# Side-chain changes in a minibinder against a desulfoferrodoxin-domain protein

A lone histidine, set in a loop between a glycine and a glutamate, marked a site otherwise rich in acidic residues, methionines and threonines. It belonged to the target, a desulfoferrodoxin ferrous iron-binding domain-containing protein from Alphaproteobacteria.

Target sequence: MQRRLFIKGLVGIAASLSSPGIAMAGGKLEPMQSRFAGSLFYTMEAPGRWAGKEAGHVPMIERSGNMIEVTTGHEMDGYTHYIVKHILLDENLDFVAETMFNPETDAPISTYDISGMTSVLYAVSLCNKHDAWLNRLVL

Starting design, a three-helix minibinder of 63 residues: SKELNALFMFVLNNPELRRSFVLFLVKYRKEHKEEFEKSGLSEDEVMEVILKAFLEKKARENQ

Folding the sequences together gives this model.
Amino acid sequence: MQRRLFIKGLVGIAASLSSPGIAMAGGKLEPMQSRFAGSLFYTMEAPGRWAGKEAGHVPMIERSGNMIEVTTGHEMDGYTHYIVKHILLDENLDFVAETMFNPETDAPISTYDISGMTSVLYAVSLCNKHDAWLNRLVL
Amino acid sequence: SKELNALFMFVLNNPELRRSFVLFLVKYRKEHKEEFEKSGLSEDEVMEVILKAFLEKKARENQ
Repeated sequence: MQRRLFIKGLVGIAASLSSPGIAMAGGKLEPMQSRFAGSLFYTMEAPGRWAGKEAGHVPMIERSGNMIEVTTGHEMDGYTHYIVKHILLDENLDFVAETMFNPETDAPISTYDISGMTSVLYAVSLCNKHDAWLNRLVL
Repeated sequence: SKELNALFMFVLNNPELRRSFVLFLVKYRKEHKEEFEKSGLSEDEVMEVILKAFLEKKARENQ
């Protein structure tokens, strides 16, 4: 009786360990490592022409359970200089959600329910003066 | 400066400080907008003033 349940558990573990996600982690072009990082969009590791502006522009991601909070440590100086929006992308870089900010009333902080998302997600923070900044969270 | 950037990163990488700092930053800048405009300070210098004010506030709260 218990020997059959134990064997079924081992097969399940082996299938999990053979997951394509582990095998695919090293085989595909990653946007954080692409030639576009530091030119079309910017990251902590590839700030390009915006070197020195990482702290105020990289969207920081904090996860608690099935919720994430995305925070950009940036001022909101009316429409002169502000964080325009946050964008949430899935592992395929497909659009999931966005938060448009009113610079007169809002802090550049947004929250998302990430139930059902797998592998990785990406947050984008768009500044009206300093372009788009990308960060990744491994789930 | 390098020291200022390092301090910003310390605060922003700390989940316990990150949210409260950004809320403080937005509020403080709005409340002191005229003072900053008259001051002639650069954006970096304004951010330094605000970061120092935040850290002083947090130091008092921990007493």

All structures and binding effects described here were computed, not measured. Every change was made in the binder, and each variant was compared with the working design, the best one up to that point.

## p.Val22His/p.Leu25Gln

The paired changes p.Val22His/p.Leu25Gln gave a poorer predicted binder. In helix 2, Val22 had rested on target Thr71, Pro108 and Ile109, and Leu25 on target His74 and Glu75. Polar replacements probably suited this packing less well, but the variant could not be placed reliably, and neither change could be blamed alone.

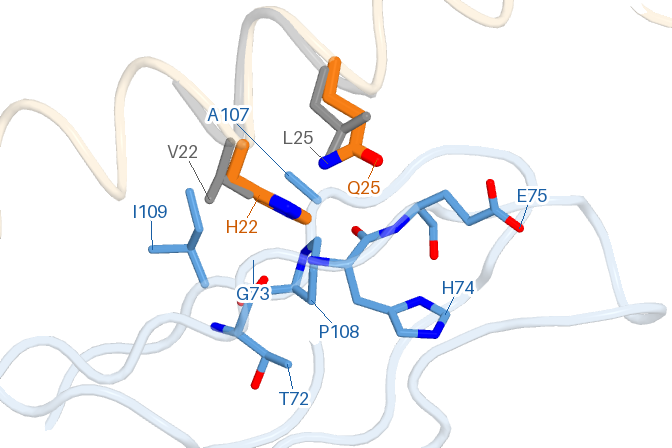
The p.Val22His/p.Leu25Gln variant overlaid on the earlier pose near target His74, Glu75 and Ile109, with old side chains gray, new ones orange and target residues blue. These views use one predicted model apiece and draw its polar contacts as dashes; the description keeps to bonds found in a majority of the models.

## p.Val22Asn

With p.Val22Asn, the modelled interaction became weaker. No dependable arrangement emerged to replace valine's contacts with target Thr71, Pro108 and Ile109. Asparagine is close to valine in size, which suggested a cost for burying its polar amide.

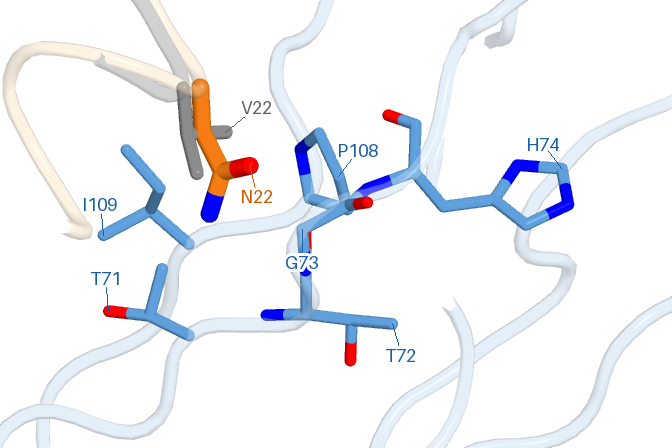
The p.Val22Asn variant overlaid on the earlier pose near target Thr71, Pro108 and Ile109.

## p.Arg18Ser

The change p.Arg18Ser weakened the modelled interaction. Arg18, in helix 2, had lain against target Met60 and Thr71 while forming a salt bridge with Glu62. The new pose was uncertain, but short, neutral serine presumably could fill neither role.

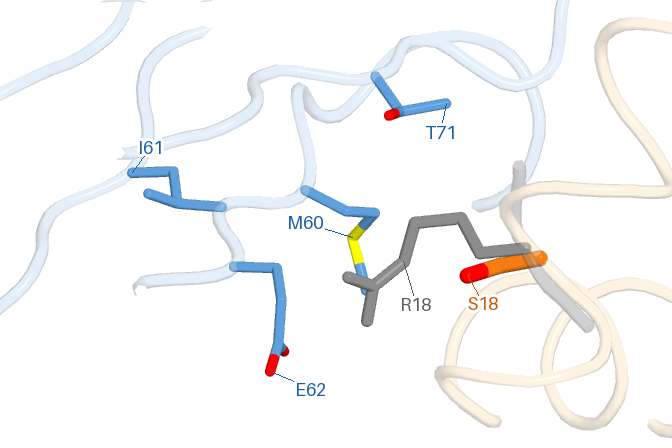
The p.Arg18Ser variant overlaid on the earlier pose near target Met60, Glu62 and Thr71.

## p.Phe10Glu

The p.Phe10Glu variant was a better predicted binder and became the working design. Neither residue at this helix 1 position kept contact with the target, although binder Phe8 now settled against target Ala55. Any benefit of trading the aromatic ring for a carboxylate therefore seemed indirect.

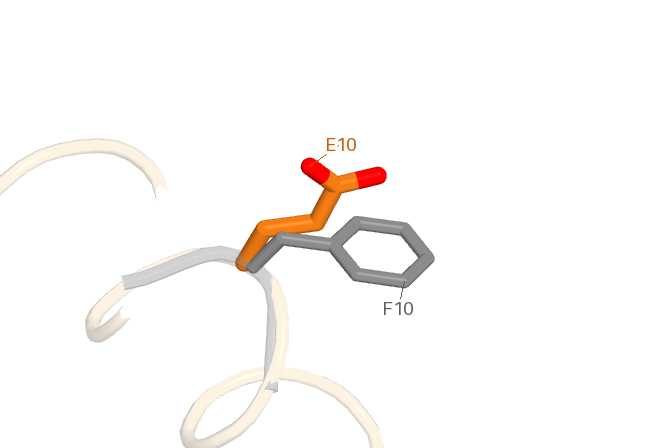
The p.Phe10Glu change, with no target residue near enough to draw.

## p.Ile50Val

The modelled interaction grew stronger with p.Ile50Val, which was carried forward. Position 50, in helix 3, made no lasting target contact before or after. Elsewhere, binder Val22 gained packing with target Thr72 and Gly73, and binder Lys30 with target Met76. Binder Leu25, Arg29 and Glu43 lost their respective contacts with target Glu75, Asp77 and His81. The smaller side chain may have let the helices settle differently.

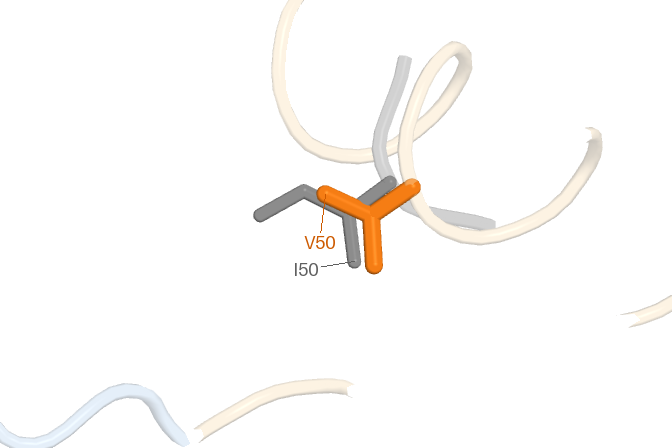
The p.Ile50Val change, with no target residue in drawing range.

## p.Leu25Arg

A poorer predicted binder resulted from p.Leu25Arg. Leucine had covered target Gly73 and His74; arginine hydrogen-bonded to the Gly73 backbone and lay against His74 and Glu75. However, binder Val22 and Lys30 lost their recently acquired packing, which may have outweighed the new bond.

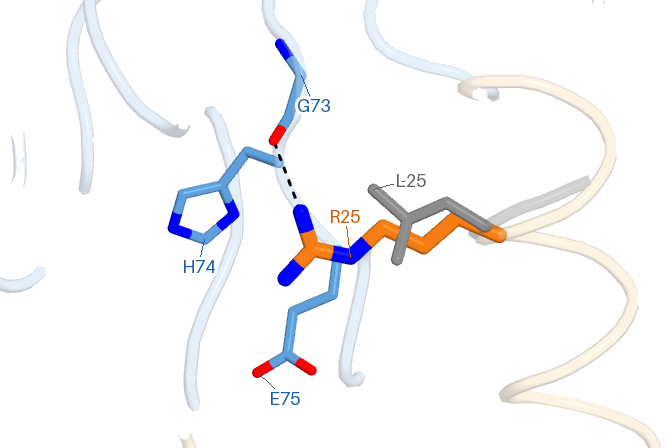
The p.Leu25Arg change beside target Gly73, His74 and Glu75.

## p.Val22Tyr

The change p.Val22Tyr made the modelled interaction far weaker. Valine had nestled among target Thr71, Thr72, Gly73, Pro108 and Ile109, whereas the variant found no convincing placement. Together with the histidine and asparagine variants, this suggested a recess suited to a small, nonpolar side chain.

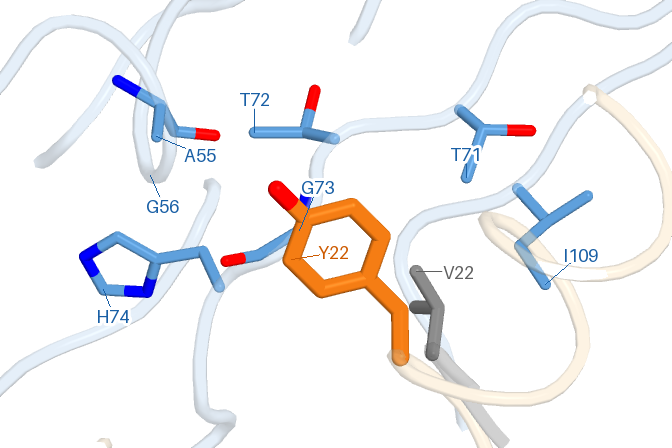
The p.Val22Tyr variant overlaid on the earlier pose near target Thr71, Gly73 and Ile109.

## p.Arg18Lys

The p.Arg18Lys variant was a much poorer predicted binder, and its pose was unreliable. Lysine preserved the positive charge, so charge alone appeared insufficient. Arginine's longer reach and flat guanidinium group probably allowed it to pair with target Glu62 while covering Met60 and Thr71, as neither lysine nor serine could.

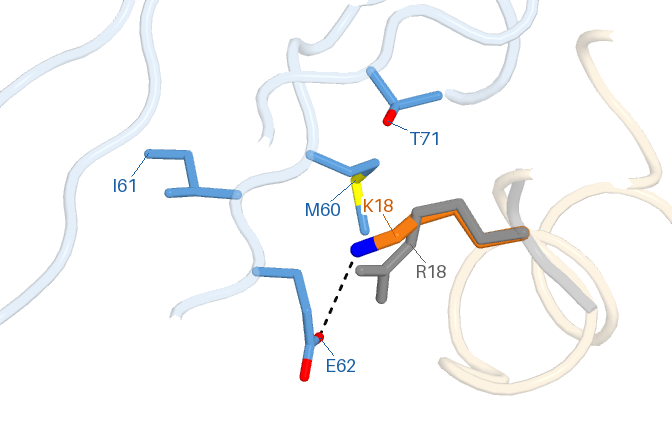
The p.Arg18Lys change beside target Met60, Glu62 and Thr71.

## p.Lys33Asn

After p.Lys33Asn, the modelled interaction was weaker. Lys33, in helix 2, had formed a salt bridge with target Asp77, which the shorter, neutral asparagine only grazed. Binder Val22 and Leu25 also left target Gly73, though Leu25 regained target Glu75. The lost charge pair was a likely cause.

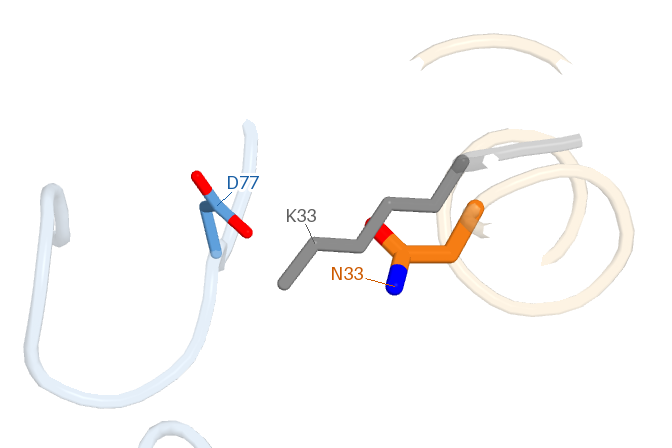
The p.Lys33Asn change beside target Asp77.

## p.Lys52Asp

The charge reversal p.Lys52Asp produced a better predicted binder and was retained. Neither side chain at this helix 3 position engaged the target consistently, and the contacts did not explain the gain.

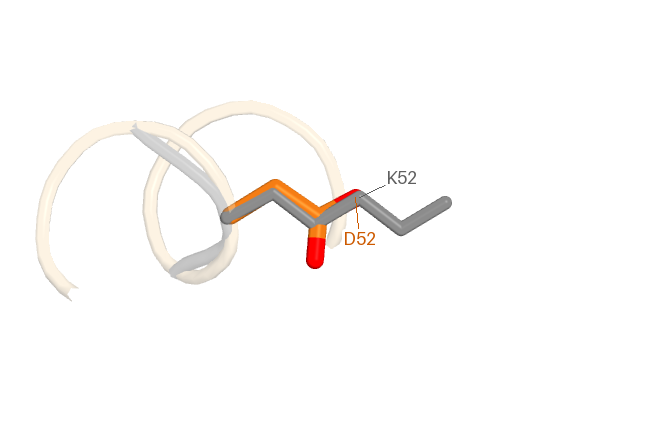
The p.Lys52Asp change, with the old binder overlaid on the new pose and no target residue close enough to show.

## p.Val26Leu

With p.Val26Leu, the modelled interaction became far weaker. Val26, in helix 2, had fitted against target Met76 and Ala107. Leucine kept both and reached Glu75, but binder Val22 lost target Thr72 and Gly73, and binder Lys30 lost target Met76. The extra bulk may have propped the helix away from the surface.

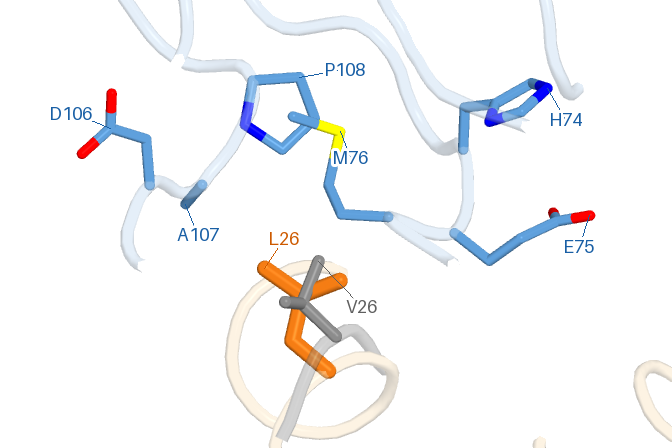
The p.Val26Leu change among target Glu75, Met76 and Ala107.

## p.Glu10Trp/p.Pro15Lys

The combination p.Glu10Trp/p.Pro15Lys left the modelled interaction essentially unchanged and was not kept. Position 10 still had no stable target partner. In the loop after helix 1, Pro15 had only brushed target Glu62, whereas lysine packed against it and formed a salt bridge. Restoring an aromatic residue at position 10 might have offset that bridge, but the changes were not tested separately.

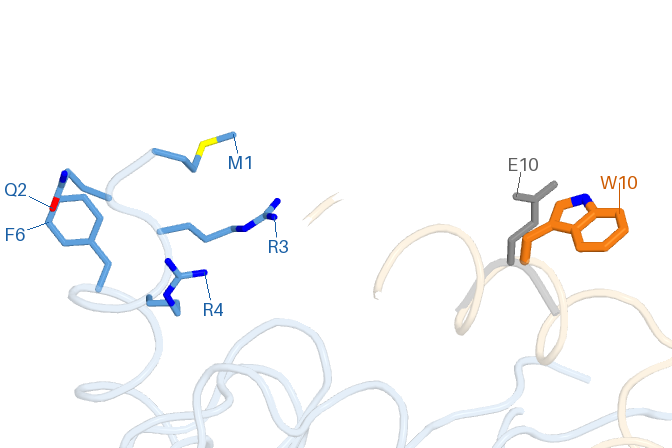
The p.Glu10Trp change near target Met1, Arg3, Arg4 and Phe6.

## p.Leu7Arg

The change p.Leu7Arg strengthened the modelled interaction and joined the working design. Leu7, in helix 1, had made only glancing contact with target Arg3, and arginine found no steady partner. Binder Asn5, however, gained a hydrogen bond to the backbone of target Ala55, suggesting an indirect effect on how the helix sat.

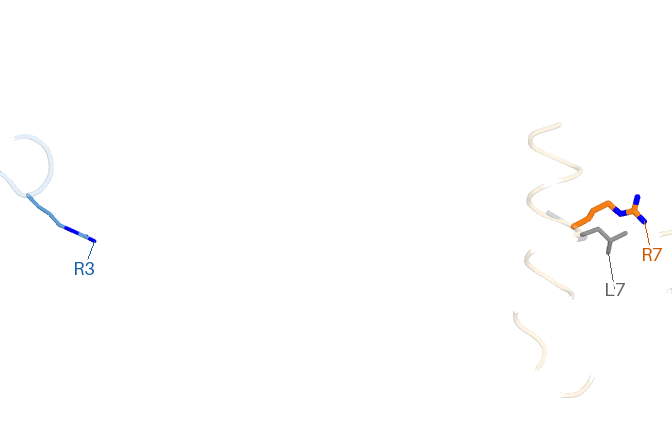
The p.Leu7Arg change near target Arg3.

## p.Phe8Val/p.Met9Leu

A better predicted binder came from p.Phe8Val/p.Met9Leu, and both helix 1 changes were kept. Valine, like phenylalanine, touched target Ala55. Leu9 retained methionine's contacts with target Met44 and Ala55 but gave up Met60, which binder Leu12 picked up. More compact hydrophobic residues may have fitted this patch more closely, although neither change could be credited alone.

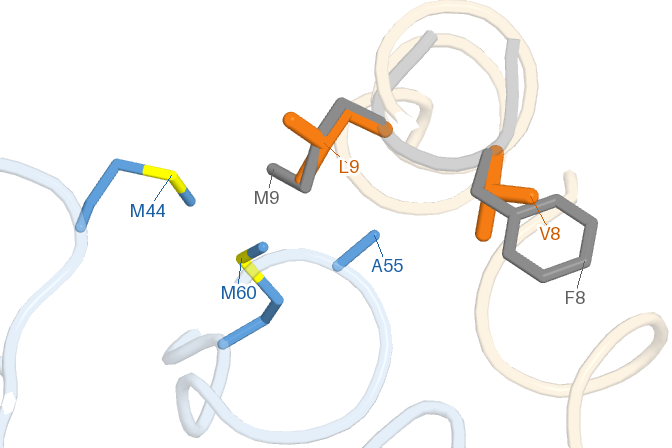
The p.Phe8Val/p.Met9Leu changes beside target Met44, Ala55 and Met60.

## p.Val26Pro

The p.Val26Pro variant was a far poorer predicted binder. Proline still met target Met76 and Ala107, but binder Lys30 lost its packing with target Met76 and its hydrogen bond to the Pro103 backbone, and binder Arg18 left target Thr71. New contacts from binder Asn5, Arg19 and Leu25 did not compensate. Lacking a backbone amide hydrogen, proline probably distorted helix 2. Like leucine here, it kept the local contacts while others were lost.

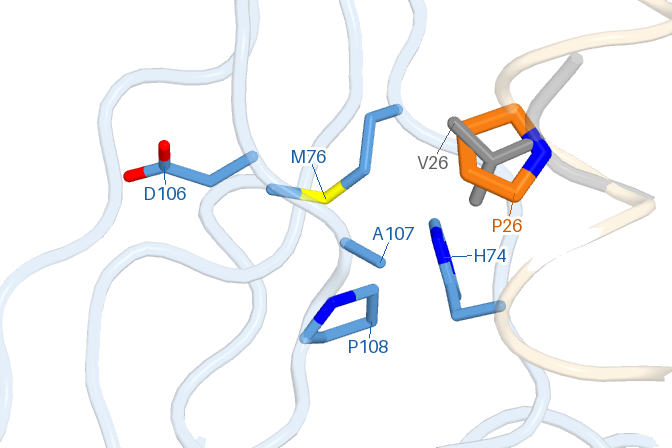
The p.Val26Pro change near target Met76, Ala107 and Pro108.

## p.Asn5Phe

The modelled interaction weakened with p.Asn5Phe. Asn5, in helix 1, had hydrogen-bonded to target Glu54 and the Ala55 backbone; phenylalanine merely leaned on those residues. Binder Leu12 also lost target Ala55, while binder Pro15 gained packing with target Glu62. The ring appeared to be a poor substitute for the amide's hydrogen bonds.

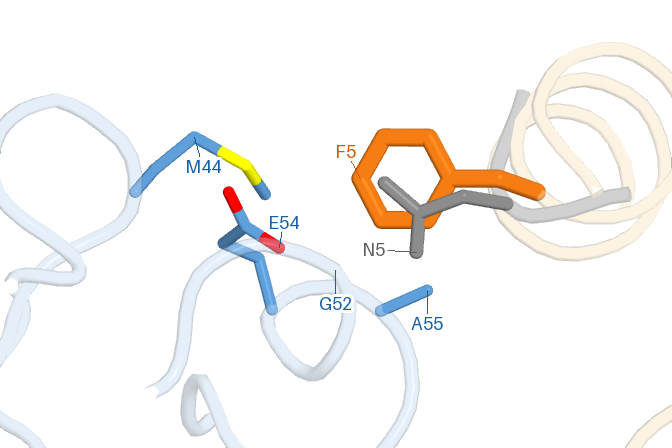
The p.Asn5Phe change near target Gly52, Glu54 and Ala55.

## The final design

The best design overall carried p.Leu7Arg/p.Phe8Val/p.Met9Leu/p.Phe10Glu/p.Ile50Val/p.Lys52Asp. It was a far better predicted binder than the start, with a confidently modelled interface.

Final sequence: SKELNARVLEVLNNPELRRSFVLFLVKYRKEHKEEFEKSGLSEDEVMEVVLDAFLEKKARENQ

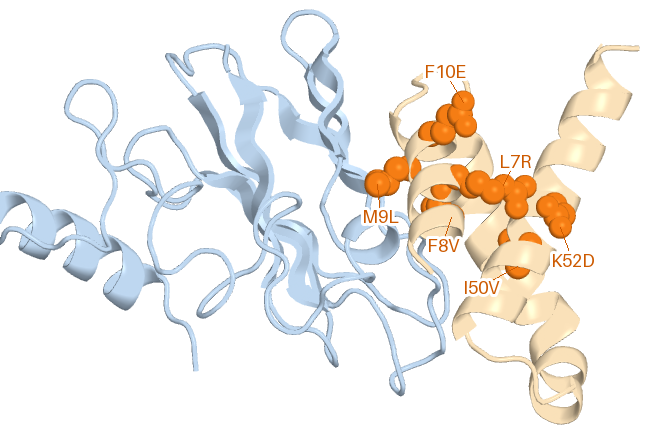
The final complex, with the target pale blue, the binder pale orange and side chains differing from the start as orange spheres.

## What the predictions favored

Binder helix 2 carried most of the interface. The predictions favored compact, nonpolar valines at position 22, against target Thr71, Pro108 and Ile109, and at position 26, against target Met76 and Ala107, with leucine at position 25 beside target His74. Around this core, binder Arg18, Arg19, Arg29 and Lys33 paired with target Glu62, Glu69, Glu75 and Asp77, respectively. Of these, only positions 18 and 33 were varied: the first favored arginine even over lysine, and the second lysine over asparagine.

On helix 1, the predictions favored a hydrogen-bonding asparagine at position 5 and an aliphatic patch of Val8, Leu9 and Leu12 over target Met44, Ala55 and Met60. Away from direct contact, they favored binder Arg7, Glu10, Val50 and Asp52, for less certain reasons. They argued against polar or bulky residues at binder position 22, leucine or proline at 26, arginine at 25 and phenylalanine at 5, even where the replacement made new contacts of its own.